# A nanobody against a winged helix-turn-helix domain

The target is a winged helix-turn-helix domain-containing protein from Actinomycetes, and the binder is a nanobody of 124 residues. All structures and binding outcomes described here come from computation, and none has been measured.

Target sequence: MPTRPGQHGPGTLGSDGDQVLSVGRISIDLRAREVTVAGRETALTRKEFNLLAQLAGAPGVVFRREQIFAEVWGYSSEGASHTLEVHIASLRAKLGLPGVIETVRGIGYRLSTKAVG

Starting nanobody: EVQLVESGGGLVRAGGSLRLSCAASLRTFFSSNDVVGWFRQDPGKEREFVAAILWGSDNTSYPDSVKGRFTISKDNARNAVYLQMNNLKPEDTAVYYCAVAVVDDDDDDQEGYWGQGTQVTVSS

A model of the two together, with the target as the first chain:
């Protein structure tokens, strides 16, 4: 047998660096779907995890509301439900890092590179 | 079925204080993973995040615009959440809404429950 079945991950990612995101005190293990804040495990729902992982994929970059909905909820409409706002508020409270998720009024949200200190 | 009821709004002079309350009308318990928040809205604008608290802990979150002036708190016995607003400014004038995220690990389309709002008016 010239080759052995591989040790590569199950996803479409091309490198192990893409499996762990670190932004200041937040560490996100994409493969294990685990989040730590200052070394403490932080329990997130599936949507909260996906939301955080999206923002942490490009710290400091503003993600538009429509982009966030498309990537986390699929093609869902925003509607009058304020679903995104509730999930952002929940994520803020669970992370417990003041200012870590910034609202850019009228546009969307970003993960702050300044507040993680 | 859960309905949230806000109270405590009113007219106050700049520099004054108000305390808002939010209580669930039919459901008397929040779970440890539930997050209760306050939002505010001017006519014709999107709702602005004001404060949030994780029910199972003391974790809170505030934007810079209210930090140090507003305090969110909870009362487990009354199944209620409060927003203490101090040193009020005219720009704090808005309708204030309470919202809760009832969090479930299996809920893909979780939506919050919202109250009807209470008006806060700060005169200069």

Residues are numbered sequentially along each chain, without an antibody numbering scheme.

The starting design lies along the target helix that carries His82 through Lys94. The binder's framework residues Phe39, Arg47, Phe49 and Trp114 cover the stretch from His82 to Arg92. Val35 in CDR1 rests on the target's Ser90 and Ala93, while Leu54 and Ser61 in CDR2 meet its Lys94 and Arg92. CDR3 touches Val86 and His87 and reaches over to Thr45, in a target loop. This design is the first running best.

## G112D

The binder's Gly112, in CDR3, only grazes the target's Val86. With aspartate in its place, predicted affinity is much higher, and the mutant becomes the running best.

Asp112 hydrogen-bonds to the target's Thr83 and packs against Thr83 and Val86. A short carboxylate is a good partner for a threonine hydroxyl, and it probably anchors CDR3 where glycine had no side chain to offer. Elsewhere, the binder's Arg47 gains a salt bridge with the target's Glu85, and Asn33 gains a backbone hydrogen bond to the target's Lys94.

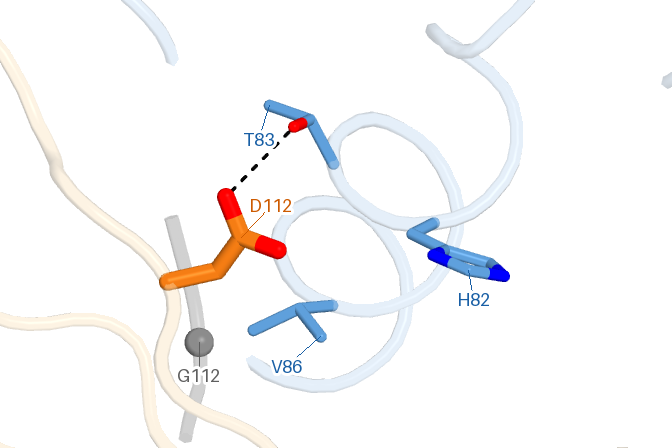
G112D near the target's His82, Thr83 and Val86, with the old residue in gray, the new side chain in orange and target residues in blue. Dashes in these pictures mark polar contacts in a single prediction; a bond that most other predictions lack is treated as absent in the text.

## D108Q and D112T

Two CDR3 aspartates change together. Asp108 packs on the target's Arg46 and hydrogen-bonds to its backbone, while Asp112 holds Thr83 and Val86. Predicted affinity falls steeply, and neither change is kept.

Gln108 merely brushes the target's Arg46 and Lys47, and Thr112 keeps Val86 but loses Thr83. Both hydrogen bonds disappear along with the negative charges, so either loss could be responsible.

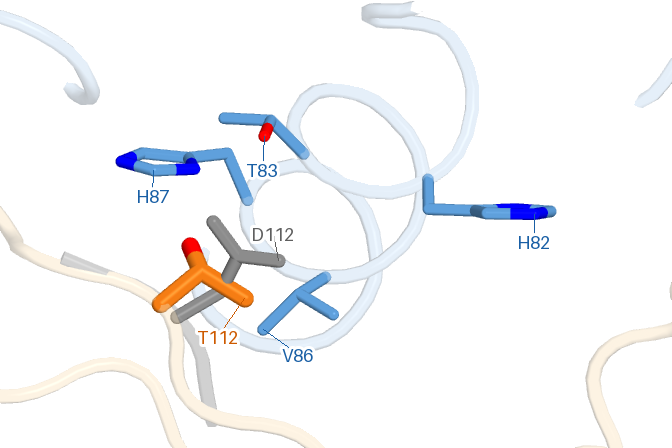
D112T beside the target's His82, Thr83, Val86 and His87.

## S61R

Ser61 in CDR2 lies against the target's Arg92. Arginine here gives a far lower predicted affinity, so serine stays.

The mutant has no reliably modelled pose from which to read contacts. A long, positive side chain may be hard to accommodate next to a target arginine.

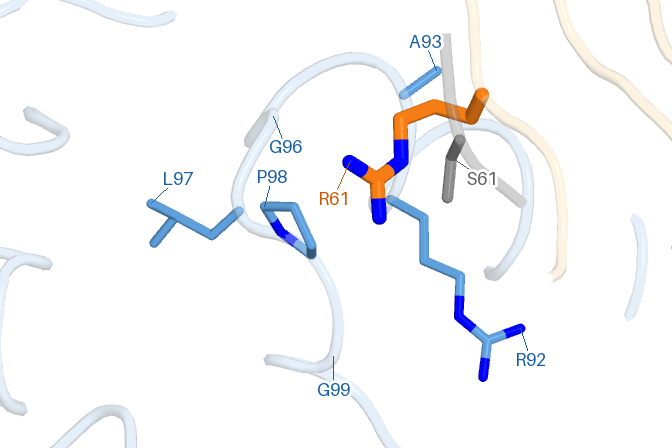
S61R with the target's Arg92, Ala93 and Gly96 through Gly99.

## L54Q

Leu54 in CDR2 packs against the target's Lys94. Glutamine raises predicted affinity, and this mutant takes over as the running best.

Gln54 packs on the same lysine. An amide may suit the surroundings of a charged side chain better than leucine does, while still reaching its hydrocarbon stem. The contacts alone do not explain the gain: the binder's Ala101 picks up Val86, but CDR3 loses contacts with the target's Thr45, Lys47 and Glu48.

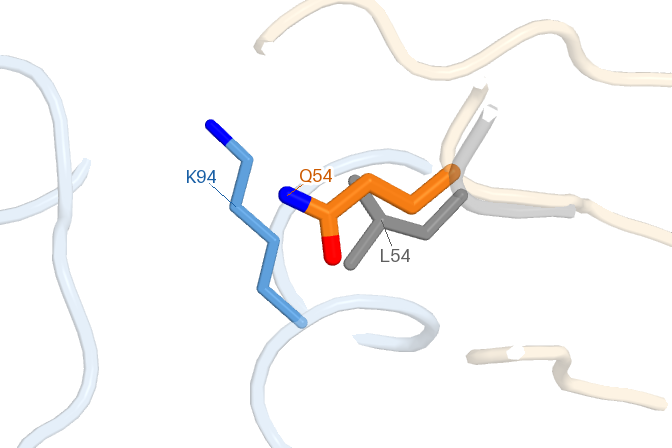
L54Q next to the target's Lys94.

## Q54A and D112A

Alanine replaces both Gln54, which rests on the target's Lys94, and Asp112, which bonds to its Thr83. The mutant is set aside with much lower predicted affinity.

Ala54 leaves Lys94 and scarcely reaches Ala93. Ala112 touches Val86 but has no group to bond with Thr83. Trimming side chains at both ends of the target helix probably loosens the hold, although their shares cannot be separated.

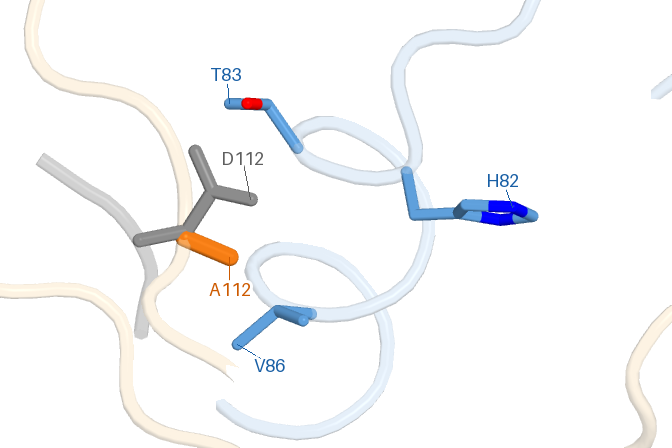
D112A with the target's His82, Thr83 and Val86.

## Q54N and D107E

This mutant shortens Gln54, the partner of the target's Lys94, and lengthens Asp107, a CDR3 residue with no consistent target contact. Predicted affinity drops sharply, and the running best stands.

Glu107 packs on the target's Arg46 and hydrogen-bonds to its backbone. Asn54, however, hardly reaches Lys94, and the binder's Phe49 loses the target's Arg92. The shorter reach at 54 is a plausible cause, but the pair does not isolate it.

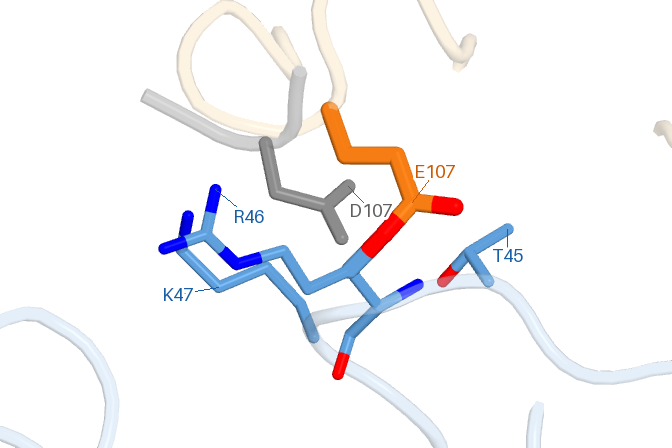
D107E near the target's Thr45, Arg46 and Lys47.

## S61G

Glycine removes the side chain with which the binder's Ser61 meets the target's Arg92. The predicted affinity is far lower, and the change is dropped.

Gly61 loses Arg92 and makes only a faint contact with Ala93. Since arginine also fares poorly, the position seems to need a side chain of modest size. Glycine may also make the binder's backbone too flexible.

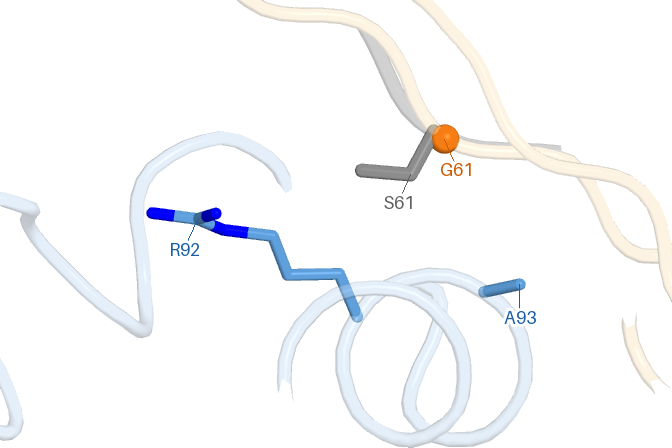
S61G beside the target's Arg92 and Ala93.

## V103E and Q110Y

In CDR3, Val103 packs on the target's Thr45, while Gln110 packs on Trp73 and His87 and hydrogen-bonds to the histidine. Changing both leaves predicted affinity about the same, and the running best is retained.

Glu103 still lies on Thr45. Tyr110 stays against His87 but gives up the hydrogen bond and Trp73. The binder's Asn33 gains a hydrogen bond to the target's Lys94, so small gains and losses may cancel.

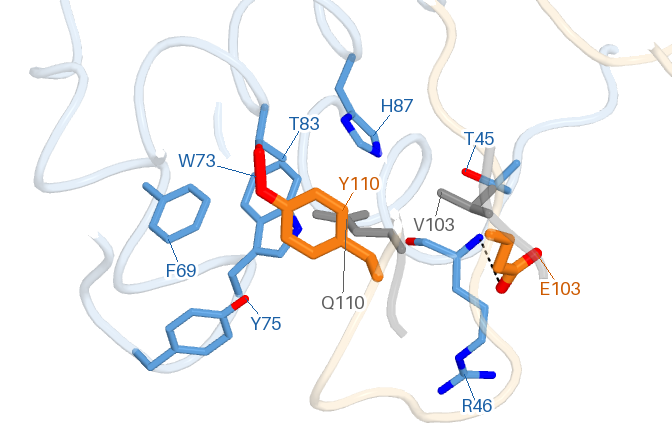
Q110Y and V103E among target residues including Thr45, Trp73 and His87.

## Q110M

The binder's Gln110, with its contacts to the target's Trp73 and His87, now changes alone to methionine. Predicted affinity is lower, so glutamine remains.

Met110 packs on the target's Thr45, Glu48 and His87 without hydrogen-bonding to them. The likely cost is a nonpolar side chain set among polar groups. Loss of the His87 bond may be only part of the explanation, since the tyrosine mutant also lacks it.

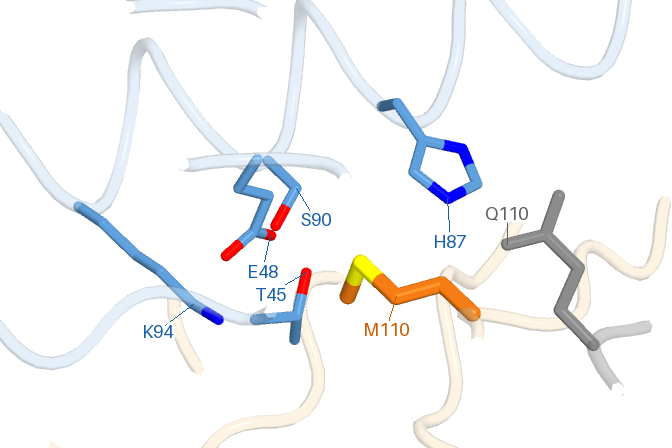
Q110M near the target's Thr45, Glu48 and His87, with the earlier binder laid onto the new pose.

## N33Y and V35Q

Both changes fall in CDR1, where Asn33 makes a backbone hydrogen bond to the target's Lys94 and Val35 sits on Ser90, Ala93 and Lys94. A large fall in predicted affinity rules the pair out.

No dependable pose emerges. Valine fits close against small helix residues, where a longer, polar glutamine could be awkward, but the bulky tyrosine may equally be at fault.

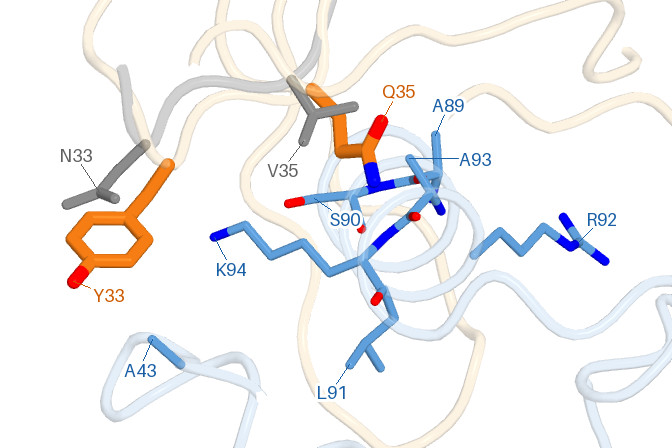
V35Q and N33Y laid onto the earlier design's pose, near the target's Ala43 and Ala89 through Lys94.

## D107Q

The binder's Asp107, which has no lasting contact with the target, becomes a neutral glutamine. Predicted affinity is essentially unchanged, and the change is not adopted.

Gln107 just skims the target's Arg46, and the neighboring Asp108 gains a salt bridge to that arginine. The charge at 107 appears to matter little.

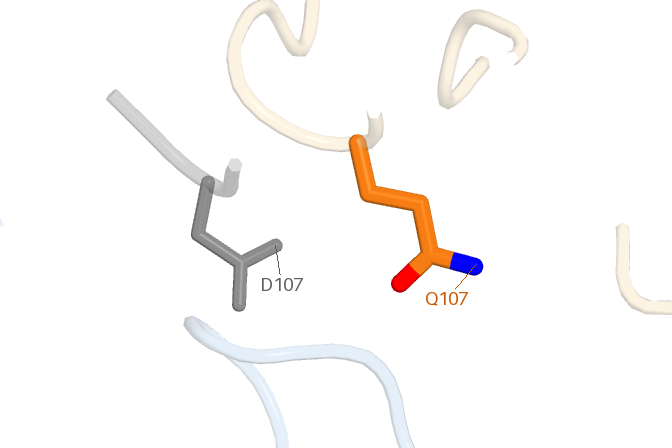
D107Q with the earlier binder laid onto the new pose and no target residue close enough to draw.

## V103L and Q110H

Leucine replaces Val103, on the target's Thr45, and histidine replaces Gln110, on its Trp73 and His87. The mutant roughly matches the running best in predicted affinity and does not displace it.

Leu103 has only a light touch on Thr45, as His110 does on the target's Tyr75 and Thr83. The thinner contacts do not explain the level result, which suggests that this part of CDR3 has some latitude.

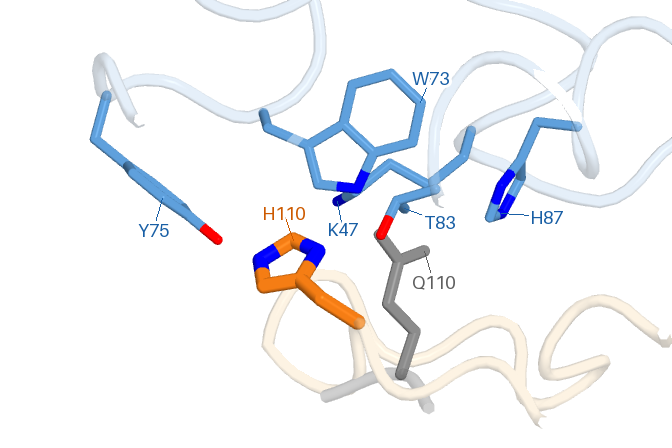
Q110H with the target's Lys47, Trp73, Tyr75, Thr83 and His87.

## D107P

Proline, which restricts the backbone, takes the place of Asp107, a binder residue without a regular target partner. Predicted affinity holds about level, and aspartate stays.

Pro107 also makes no stable contact. Tolerance of both glutamine and proline suggests a position outside the working interface. It also casts more suspicion on Q54N in the earlier pair, although D107E is never tested alone.

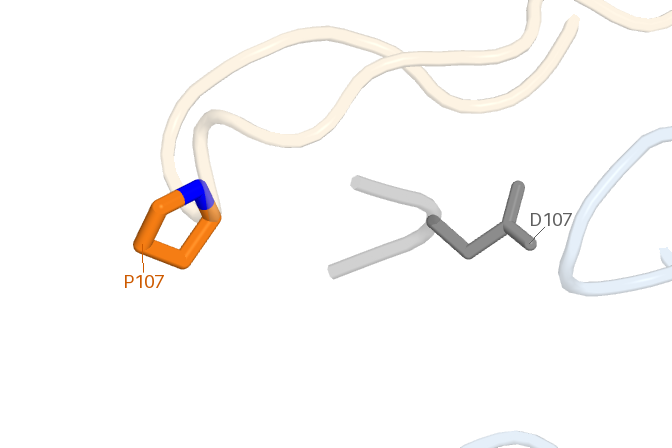
D107P with the earlier binder laid onto the new pose and no target residue near enough to show.

## N33R and A101L

Asn33 in CDR1 has its backbone hydrogen bond to the target's Lys94, and Ala101 in CDR3 touches Val86. With arginine and leucine in these places, predicted affinity is higher. Both changes enter the running best.

Leu101 packs on His87 as well as Val86, whereas Arg33 only grazes Thr45 and Lys94. The binder's Gln110 gains a hydrogen bond to the target's Thr45, and Val35 loses Ala93 and Lys94. Fuller hydrophobic packing by leucine is an attractive explanation, but neither change is tested alone.

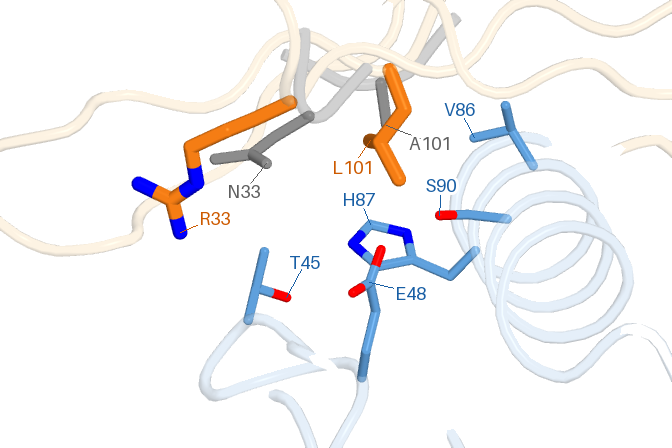
A101L and N33R with the target's Thr45, Glu48, Val86, His87 and Ser90.

## S61I

The binder's Ser61, still against the target's Arg92, becomes isoleucine. This lowers predicted affinity, and serine is kept.

Ile61 retains Arg92 and adds the target's Ala93, Gly96 and Pro98. Wider contact need not mean a better fit: the branched side chain may crowd the end of the helix or cover backbone groups that prefer water.

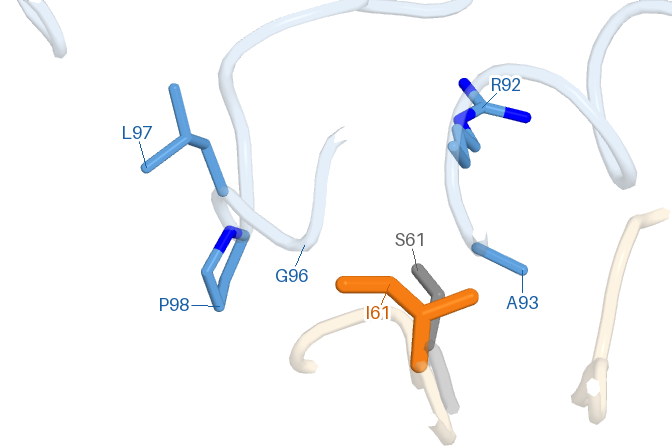
S61I beside the target's Arg92, Ala93, Gly96, Leu97 and Pro98.

## A52V and S61R

Two small CDR2 residues grow: Ala52, on the target's Ala89, and Ser61, on its Arg92. Predicted affinity comes out much lower, and both changes are discarded.

Val52 still touches Ala89. Arg61 leaves Arg92 for Ala93 and Gly96, hydrogen-bonding to the glycine backbone, and the binder's Arg47 loses its salt bridge with the target's Glu85. Because S61R alone is costly in an earlier design, it may account for the drop, leaving valine's effect unknown.

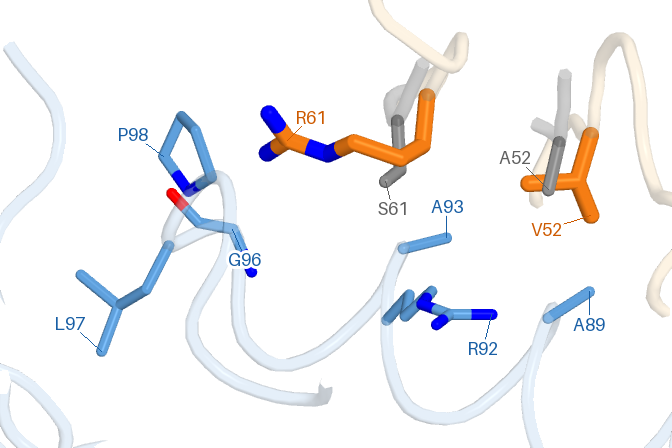
S61R and A52V near the target's Ala89, Arg92, Ala93 and Gly96.

## A52K

Lysine replaces the binder's Ala52, which faces the target's Ala89. The running best is unchanged, as predicted affinity is far lower.

The modelled pose is too uncertain to interpret. Two alanines in contact imply a close approach, which probably leaves little room for lysine and no easy way to solvate its charge.

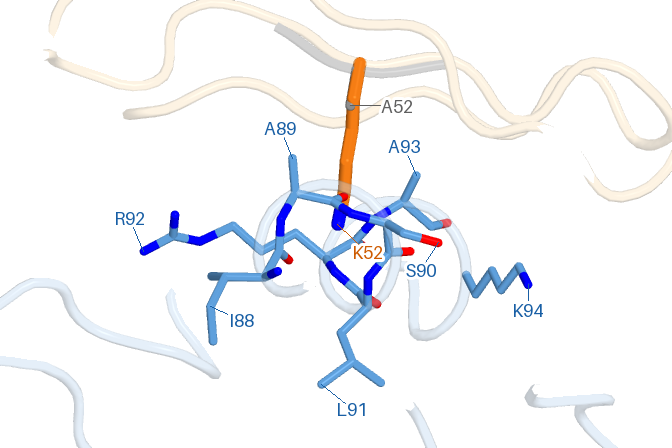
A52K laid onto the earlier design's pose, against the target's Ile88 through Lys94.

## N59V and D108L

Asn59 in CDR2 lightly touches the target's Ala93 and Lys94, while Asp108 in CDR3 packs on Thr45 and hydrogen-bonds to the Arg46 backbone. Making both hydrophobic greatly lowers predicted affinity, and the mutant is not carried forward.

No convincing pose is found. Leucine's side chain cannot accept the hydrogen bond that aspartate did, which may matter, but an effect of Val59 on CDR2 cannot be excluded.

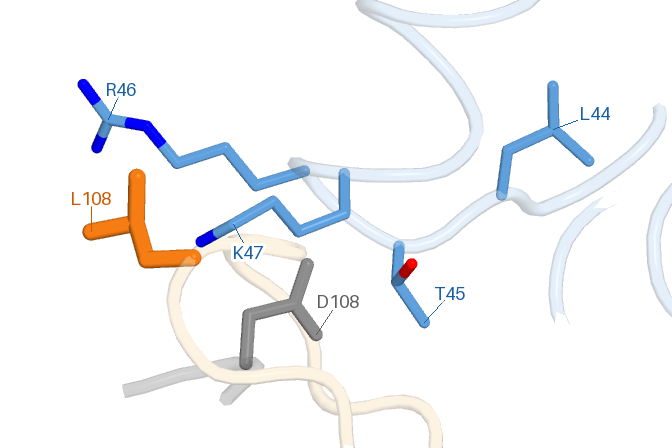
D108L laid onto the earlier design's pose, near the target's Leu44 through Lys47.

## The resulting design

The best design overall carries G112D, L54Q, N33R and A101L. Its predicted affinity is much higher than that of the starting nanobody, and its interface is modelled with confidence.

Final nanobody: EVQLVESGGGLVRAGGSLRLSCAASLRTFFSSRDVVGWFRQDPGKEREFVAAIQWGSDNTSYPDSVKGRFTISKDNARNAVYLQMNNLKPEDTAVYYCAVLVVDDDDDDQEDYWGQGTQVTVSS

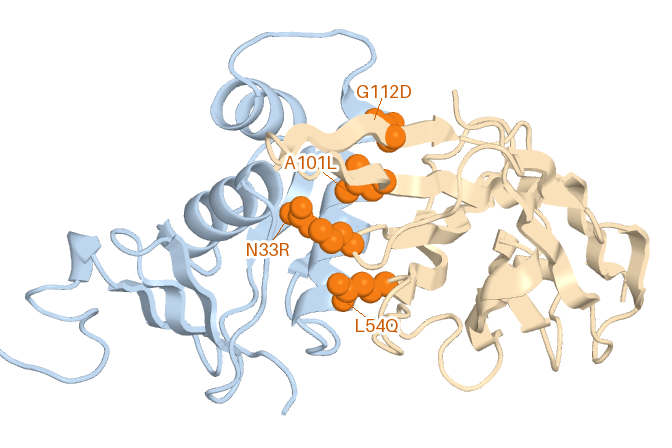
The whole final complex, with the target in pale blue, the binder in pale orange and the side chains that differ from the start as orange spheres.

## What this target wants from a binder

The predictions favor close packing along the target helix from His82 to Lys94, with polar residues at either end. The clearest preference is for aspartate at binder position 112, which finally hydrogen-bonds to the target's His82 and Thr83. At the other end, glutamine at 54 is favored over leucine against Lys94.

Between them, the binder's Phe39 and Phe49 cover the target's Glu85, Val86, Ala89 and Arg92, and Leu101 covers Val86 and His87, though its benefit is seen only together with Arg33. The binder's Arg47 and Glu46 form salt bridges with the target's Glu85 and Arg65, respectively. These framework residues are never varied, so their importance is inferred from the model.

Where the binder comes close to the helix, the predictions favor keeping Ala52, Ser61 and, less certainly, Val35. Near the target's Thr45 and Arg46, they support Asp108, on evidence from paired changes, and a side chain capable of hydrogen bonding at 110. Position 107, and apparently 103, allow more freedom. The changes to avoid are lysine at 52, glycine or a bulky residue at 61, methionine at 110 and, probably, any that shorten Gln54 or remove the carboxylates at 108 and 112.